The target is the N-acetyltransferase GCN5 from Bacillaceae.

Target sequence: MDIRKAQQGDALGVAEVQVDTWHSTYSPIVPESYLQRMTYAGREKKWRKIIAAEQVYIASVPAEGIVGFIHGGPERSGLYAGFNQEVYALYIRKEHQGKGHGTRLLDAWRTGLLHRDVPVLVRVLEDNPACAFYEKKGAGRIDSQTVTIDGVDLEEAVYGWGDIRQIDF

Starting minibinder: MKYEVRLNDFDEPVEKNSFEELKEYLKKNLKKDSAGPIRILKDGKSAGMLGSNLYEGNFYFMSKDKKIKEEVIKKLKEFLKER

Structure prediction before any mutation:
Amino acid sequence: MDIRKAQQGDALGVAEVQVDTWHSTYSPIVPESYLQRMTYAGREKKWRKIIAAEQVYIASVPAEGIVGFIHGGPERSGLYAGFNQEVYALYIRKEHQGKGHGTRLLDAWRTGLLHRDVPVLVRVLEDNPACAFYEKKGAGRIDSQTVTIDGVDLEEAVYGWGDIRQIDF
Amino acid sequence: MKYEVRLNDFDEPVEKNSFEELKEYLKKNLKKDSAGPIRILKDGKSAGMLGSNLYEGNFYFMSKDKKIKEEVIKKLKEFLKER
């Protein structure tokens, strides 16, 4: 298993992980219409642009290729004073979960942060089992809110690290 | 209400002074690979966020202000029908 910064040639693999993990994770949780509009080709185009300009790390295994990725950057909402950075996505194919890949991806991403950007948040739907992962990695719950996804209200947790570099993974 | 638009996460924001101006901006500039957030501003402070994937016809929206939520979701649905 290899962890490295994504390159342009990785865009399709990242898109496939994103689409496949959204279906495997969110099929009973988010509207099916949202999931059905996600395509590999559309997501590949998006990821080519993101990888060119932003911090994306991938996890790969021999013979399978990319099995997970992390993407993060500036905090999107502006609602949480002091939290200037956000993990936007951390996804690992279901059959590769529970093997430390998420921890290594998070560690790779945090290593690239500037010293002033150590407060980090992540948004996770309450029904996503990933809530337990972030809690185990030392994130604290800082808010709970209702979000609307394609007209359906869902509950979302906001987790934060006050200083993500101080947490022993 | 004002709207702070980033077509991509690391872009400098562009501010729009109404949903109509936001809608006009999105019609001209929103592309399949655009993914950045739109913040809803009230009195100079963020009061909510409209997420990525609008080009695909999907939306993610959050605000703790009930009136903002009702207004923005209604206008967003109208915008998506027009596309």
């Amino acid at each position: 298993m290899d962890i490295r910064k994504a390159q342009q040639g990785d865009a399709l693999g990242v898109a496939e992980v994103q689409v496949d993990t959204w279906h495997s994770t969110y099929s009973p949780i988010v509207p099916e219409s949202y999931l059905q509009r996600m395509t590999y080709a559309g997501r590949e185009k998006k990821w080519r642009k993101i990888i060119a300009a932003e911090q994306v790390y991938i996890a790969s295994v021999p013979a399978e290729g990319i099995v997970g990725f992390i993407h993060g950057g500036p905090e999107r909402s502006g609602l949480y004073a002091g939290f200037n950075q956000e993990v936007y996505a951390l996804y690992i194919r279901k059959e590769h979960q529970g093997k430390g890949h998420g921890t290594r991806l998070l560690d790779a991403w945090r290593t690239g942060l500037l010293h002033r950007d150590v407060p980090v948040l992540v948004r996770v739907l309450e029904d996503n089992p990933a809530c337990a992962f972030y809690e185990k990695k030392g994130a604290g719950r800082i808010d709970s809110q209702t979000v609307t996804i394609d007209g359906v209200d869902l509950e979302e947790a906001v987790y934060g690290w006050g200083d993500i570099r101080q947490i022993d993974f | 209400m004002k709207y702070e638009v980033r077509l991509n996460d690391f872009d400098e924001p562009v501010e729009k002074n109404s949903f109509e101006e936001l809608k006009e901006y999105l019609k001209k500039n929103l592309k399949k690979d655009s993914a950045g957030p739109i913040r809803i501003l009230k009195d100079g402070k963020s009061a909510g966020m409209l997420g990525s994937n609008l080009y695909e016809g999907n939306f993610y929206f959050m605000s703790k202000d009930k009136k903002i939520k009702e207004e923005v979701i209604k206008k967003l649905k109208e915008f998506l029908k027009e596309r």

Every structure here is a prediction, and every effect on binding is computed from those models rather than measured.

The first design makes the swaps N53D/N58S/F61I and is predicted to bind better than the start. Binder N53 hydrogen-bonds to target Y34, R43 and K46; D53 keeps the Y34 bond and forms a salt bridge with R43. The smaller S58 still touches target Y34 and bonds to R37, and now bonds to D150 too. I61 preserves a backbone hydrogen bond with target T148 and adds packing against it. An acid facing arginine and a β-branched residue in a strand both make chemical sense, though the credit can't be divided. This becomes the current lead.

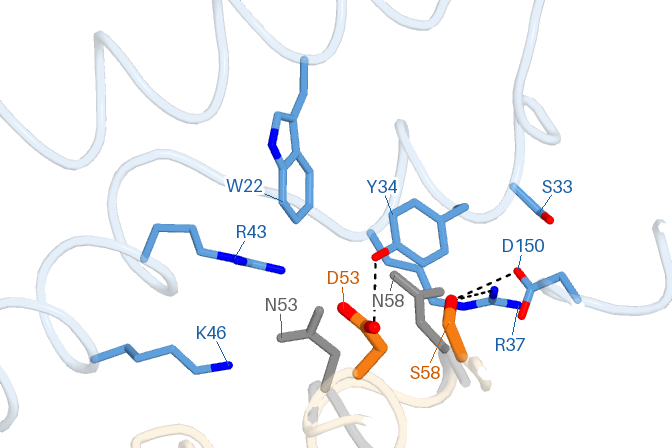
N58S and N53D, with old side chains in gray, new ones in orange, and target residues including Y34, R37, R43 and D150 in blue. These views use one predicted model apiece and draw its polar contacts as dashes; the description keeps to bonds found in a majority of the models.

With M49F, the modelled interaction gets much weaker. Both side chains lie against target R76 and S77, but the binder shifts: its D9 loses a salt bridge to R76 and contact with target Y88, and its N8 leaves target K49. A rigid ring may not fit this strand position as flexible methionine does.

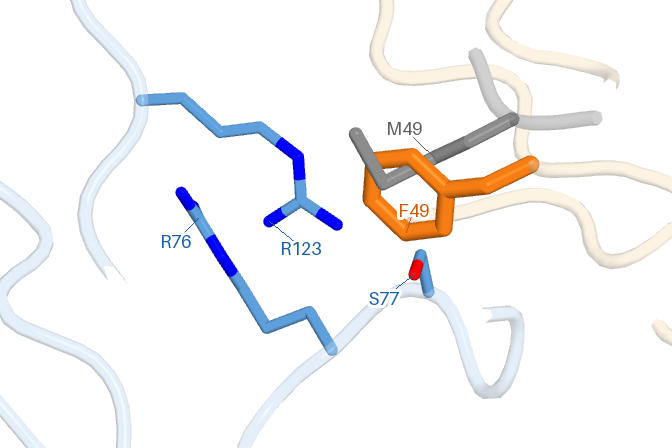
M49F beside target R76, S77 and R123.

A35L/E56P/I61L is far inferior by the score. In the current lead, A35 touches target I50, E56 pairs with target R43 and K46, and I61 rests on target T148. Proline removes a charge and constrains a loop, while the leucines change the packing shapes. The variant has no reliable placement on the target, so these remain only possible causes.

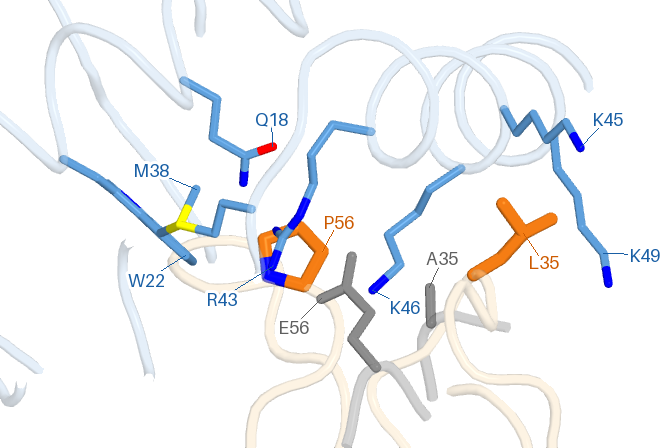
E56P and A35L laid onto the current lead's pose, near target R43, K45, K46 and K49.

Y60V is predicted to bind worse. From its binder strand, tyrosine covers target V147, I149 and E156 and hydrogen-bonds to E156. Valine keeps I149 and touches target Y34, but gives up the rest. The site seems to reward the ring's reach, its hydroxyl, or both.

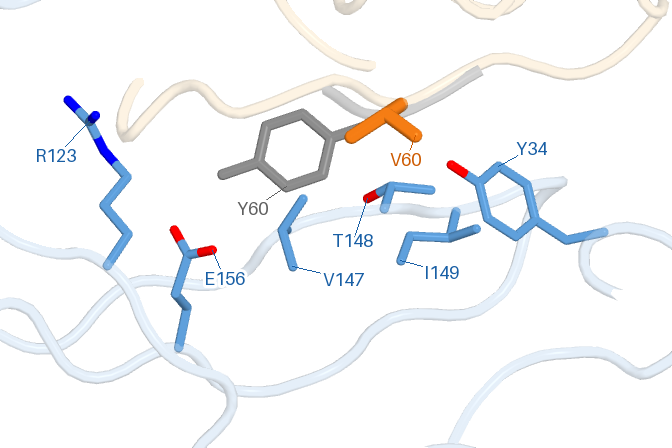
Y60V among target Y34, V147, I149 and E156.

The strand swap S46I is predicted to be very harmful. Isoleucine sits against target G78 and L79 as serine does, but the hydrogen bond to the target's S77 backbone disappears, along with several packing contacts elsewhere. Extra hydrophobic surface is apparently a poor trade for that small polar anchor.

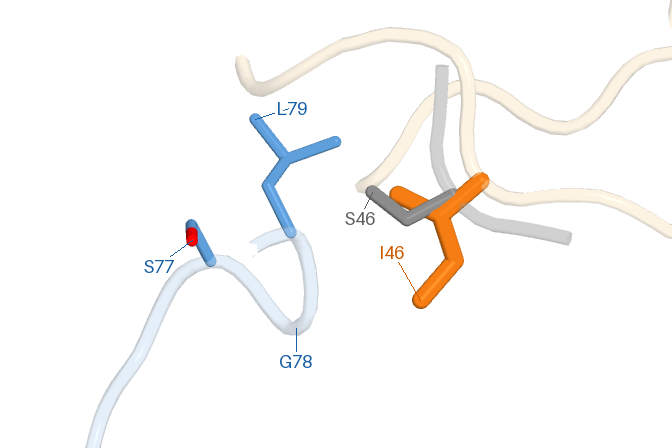
S46I next to target S77, G78 and L79.

For E56N/I61F/M62E, predicted binding is much worse. N56 gives up the salt bridges to target R43 and K46, and F61 loses the packing on target T148. E62 gains a salt bridge to target R123 and a hydrogen bond to Q145, but brings its negative charge close to target E156. Repulsion there could offset the gain, although any of the swaps might be responsible.

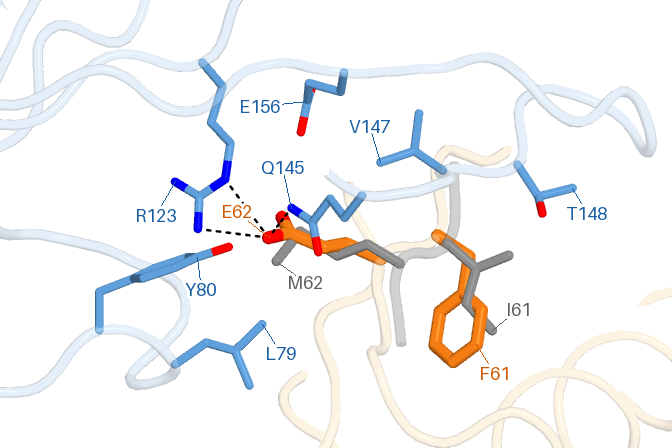
M62E and I61F with target R123, Q145, T148 and E156.

A35V makes the modelled interaction weaker. This loop residue keeps its contact with target I50 and reaches target K46 as well, while binder E56 trades its salt bridge with target R43 for a backbone hydrogen bond to R37. Added bulk may nudge the binder, but the contacts don't settle the cause.

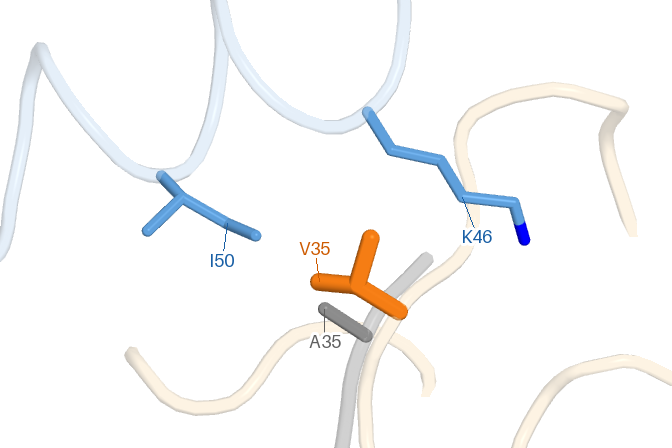
A35V beside target K46 and I50.

The F59A design is predicted to bind far worse. Binder F59 leans on target D150 and hydrogen-bonds to it through the backbone. Alanine could in principle make the same backbone bonds, yet no dependable pose emerges. Perhaps the ring helps hold this loop in shape.

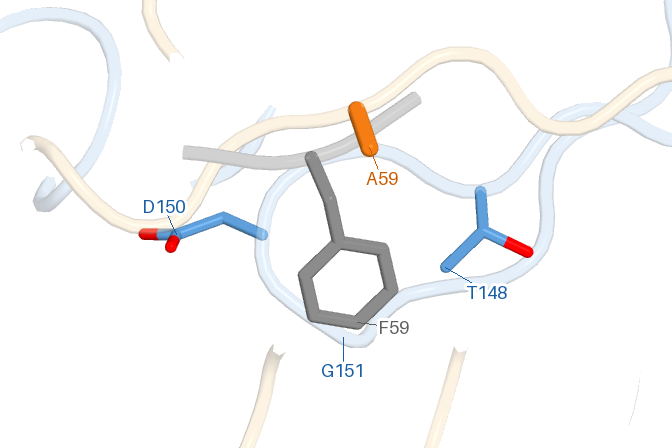
F59A near target T148, D150 and G151.

By the score, G48I is far inferior. The strand glycine only grazes target S77 and L79, and isoleucine finds no consistent contact. Elsewhere, binder D9 loses target R76 and Y88, and binder N8 loses target K49. That pattern suggests a bulky side chain here disturbs how the binder sits.

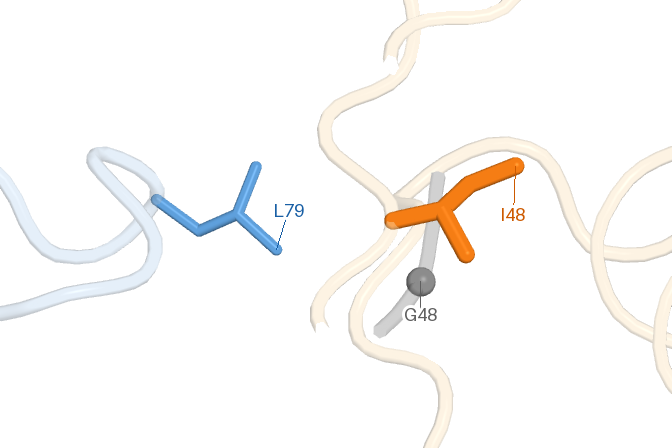
G48I alongside target L79.

With S34T, predicted binding gets much worse. The backbone of this binder loop residue hydrogen-bonds to target K46 when it is serine, whereas threonine merely brushes K46. Binder N8 and D9 lose packing too. The extra methyl group may change the loop's preferred shape.

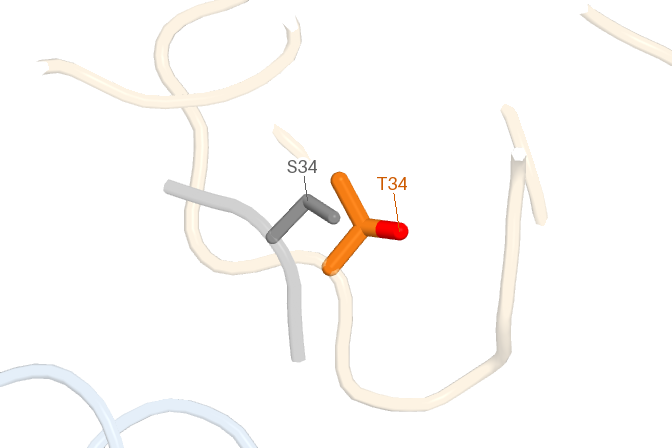
A close-up of S34T on the binder.

S46N/I61M/K69L is predicted to be very harmful. It alters the serine that bonds to target S77 and the isoleucine on target T148. It also removes a helix lysine that hydrogen-bonds to target T148 and the T146 backbone, something leucine's side chain cannot do. The resulting pose is too uncertain to show which change matters.

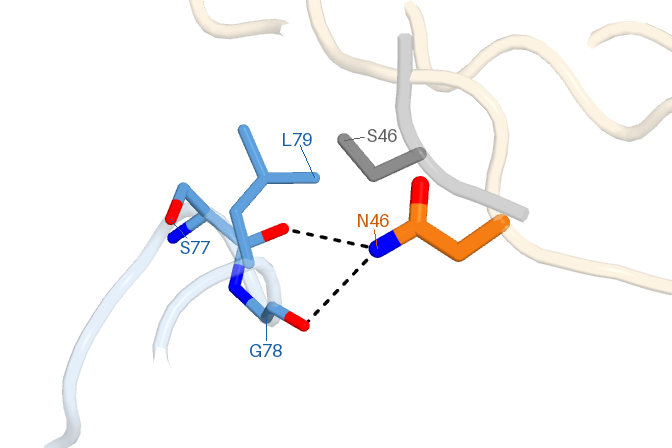
S46N with target S77, G78 and L79.

P37F is predicted to be helpful. Both proline and phenylalanine lie against target R76, but an aromatic ring offers arginine a broader surface, and replacing proline may also suit the binder strand. Other contacts move both ways: binder K32 reaches target K45 and the G57 backbone bonds to target R37, while binder E56 loses its salt bridge with target R43, so that bridge looks dispensable. This design becomes the current lead, adding F37 to the earlier swaps.

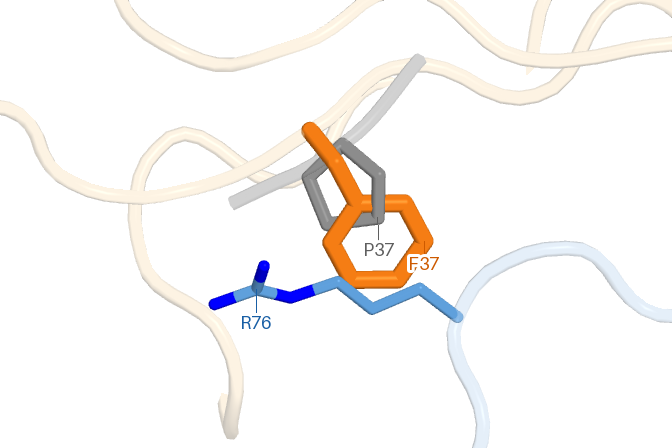
P37F beside target R76.

The modelled interaction gets much weaker with E56K/S58E/K64R. E58 gains salt bridges to target R37 and R43, and R64 preserves the one to target D143. However, K56 loses the pairing with target K46 and puts a positive charge by a basic patch, while binder D53 lets go of target Y34. Charge reversal is a plausible cause, though it isn't tested alone.

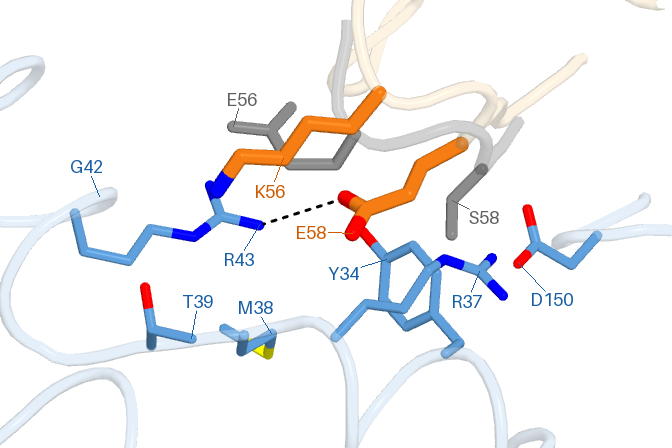
S58E and E56K near target Y34, R37 and R43.

M49P/D53R/E56N is far inferior by the score, and its position on the target is unresolved. The swaps remove the acids that pair with target R43 and K46, replacing one with arginine. They also put proline, which lacks a backbone NH, into the strand facing target R76 and S77. Charge mismatch and strand distortion are both reasonable guesses.

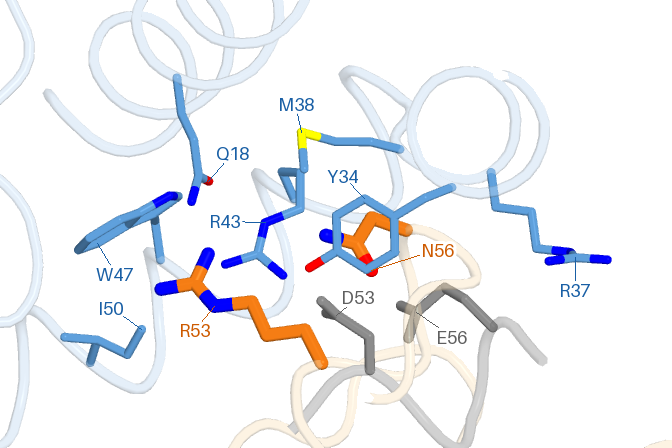
D53R and E56N laid onto the current lead's pose, near target Y34, R37 and R43.

F10A is predicted to be harmless, scoring about the same. The loop phenylalanine touches target E54 and P74, while alanine makes no lasting contact; binder R39 regains a hydrogen bond to the target's S77 backbone. The ring seems to contribute little on balance. With no clear gain, the current lead keeps F10.

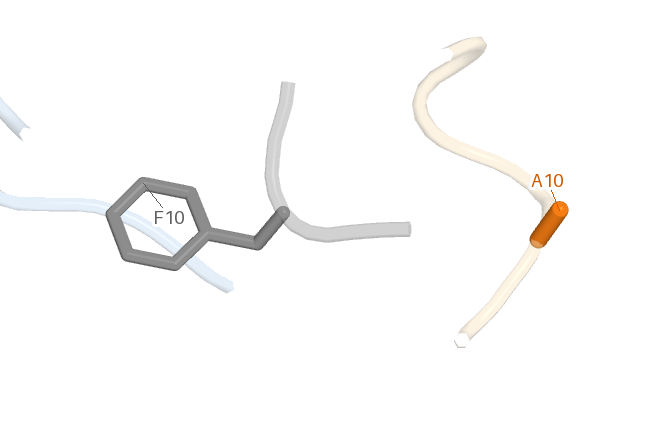
F10A, with the earlier binder laid onto the new pose.

The best design overall is P37F/N53D/N58S/F61I, which has a confidently modelled interface and is predicted to bind far better than the start.

Final sequence: MKYEVRLNDFDEPVEKNSFEELKEYLKKNLKKDSAGFIRILKDGKSAGMLGSDLYEGSFYIMSKDKKIKEEVIKKLKEFLKER

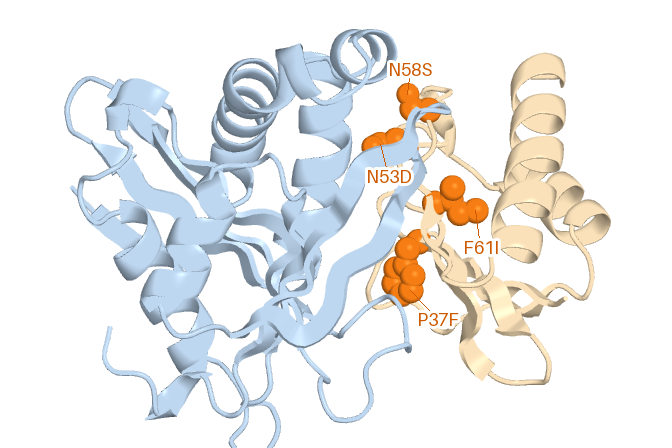
The final complex, with the target in pale blue, the binder in pale orange, and side chains that differ from the start as orange spheres.

Against the target's basic patch of R37, R43 and K46, the predictions favor an acidic, polar binder loop: D53 and E56, with a small S58. Along target V147 to D150, they favor backbone hydrogen bonds supported by aromatic F59 and Y60 and β-branched I61, with binder M62 and K69 close by. The preferences at 59 and 60 come from single swaps; the others rest on combined changes.

Around target R76 to L79, the models prefer phenylalanine at binder position 37, a hydrogen-bonding serine at 46, glycine at 48 and flexible methionine at 49. Binder position 10 can do without its ring. They disfavor added bulk at binder positions 34, 35, 46, 48 and 49, trimming the aromatics at 59 and 60, and combinations that strip acids from the loop. A new salt bridge or packing contact is no guarantee of better predicted binding when the rest of the interface gives way.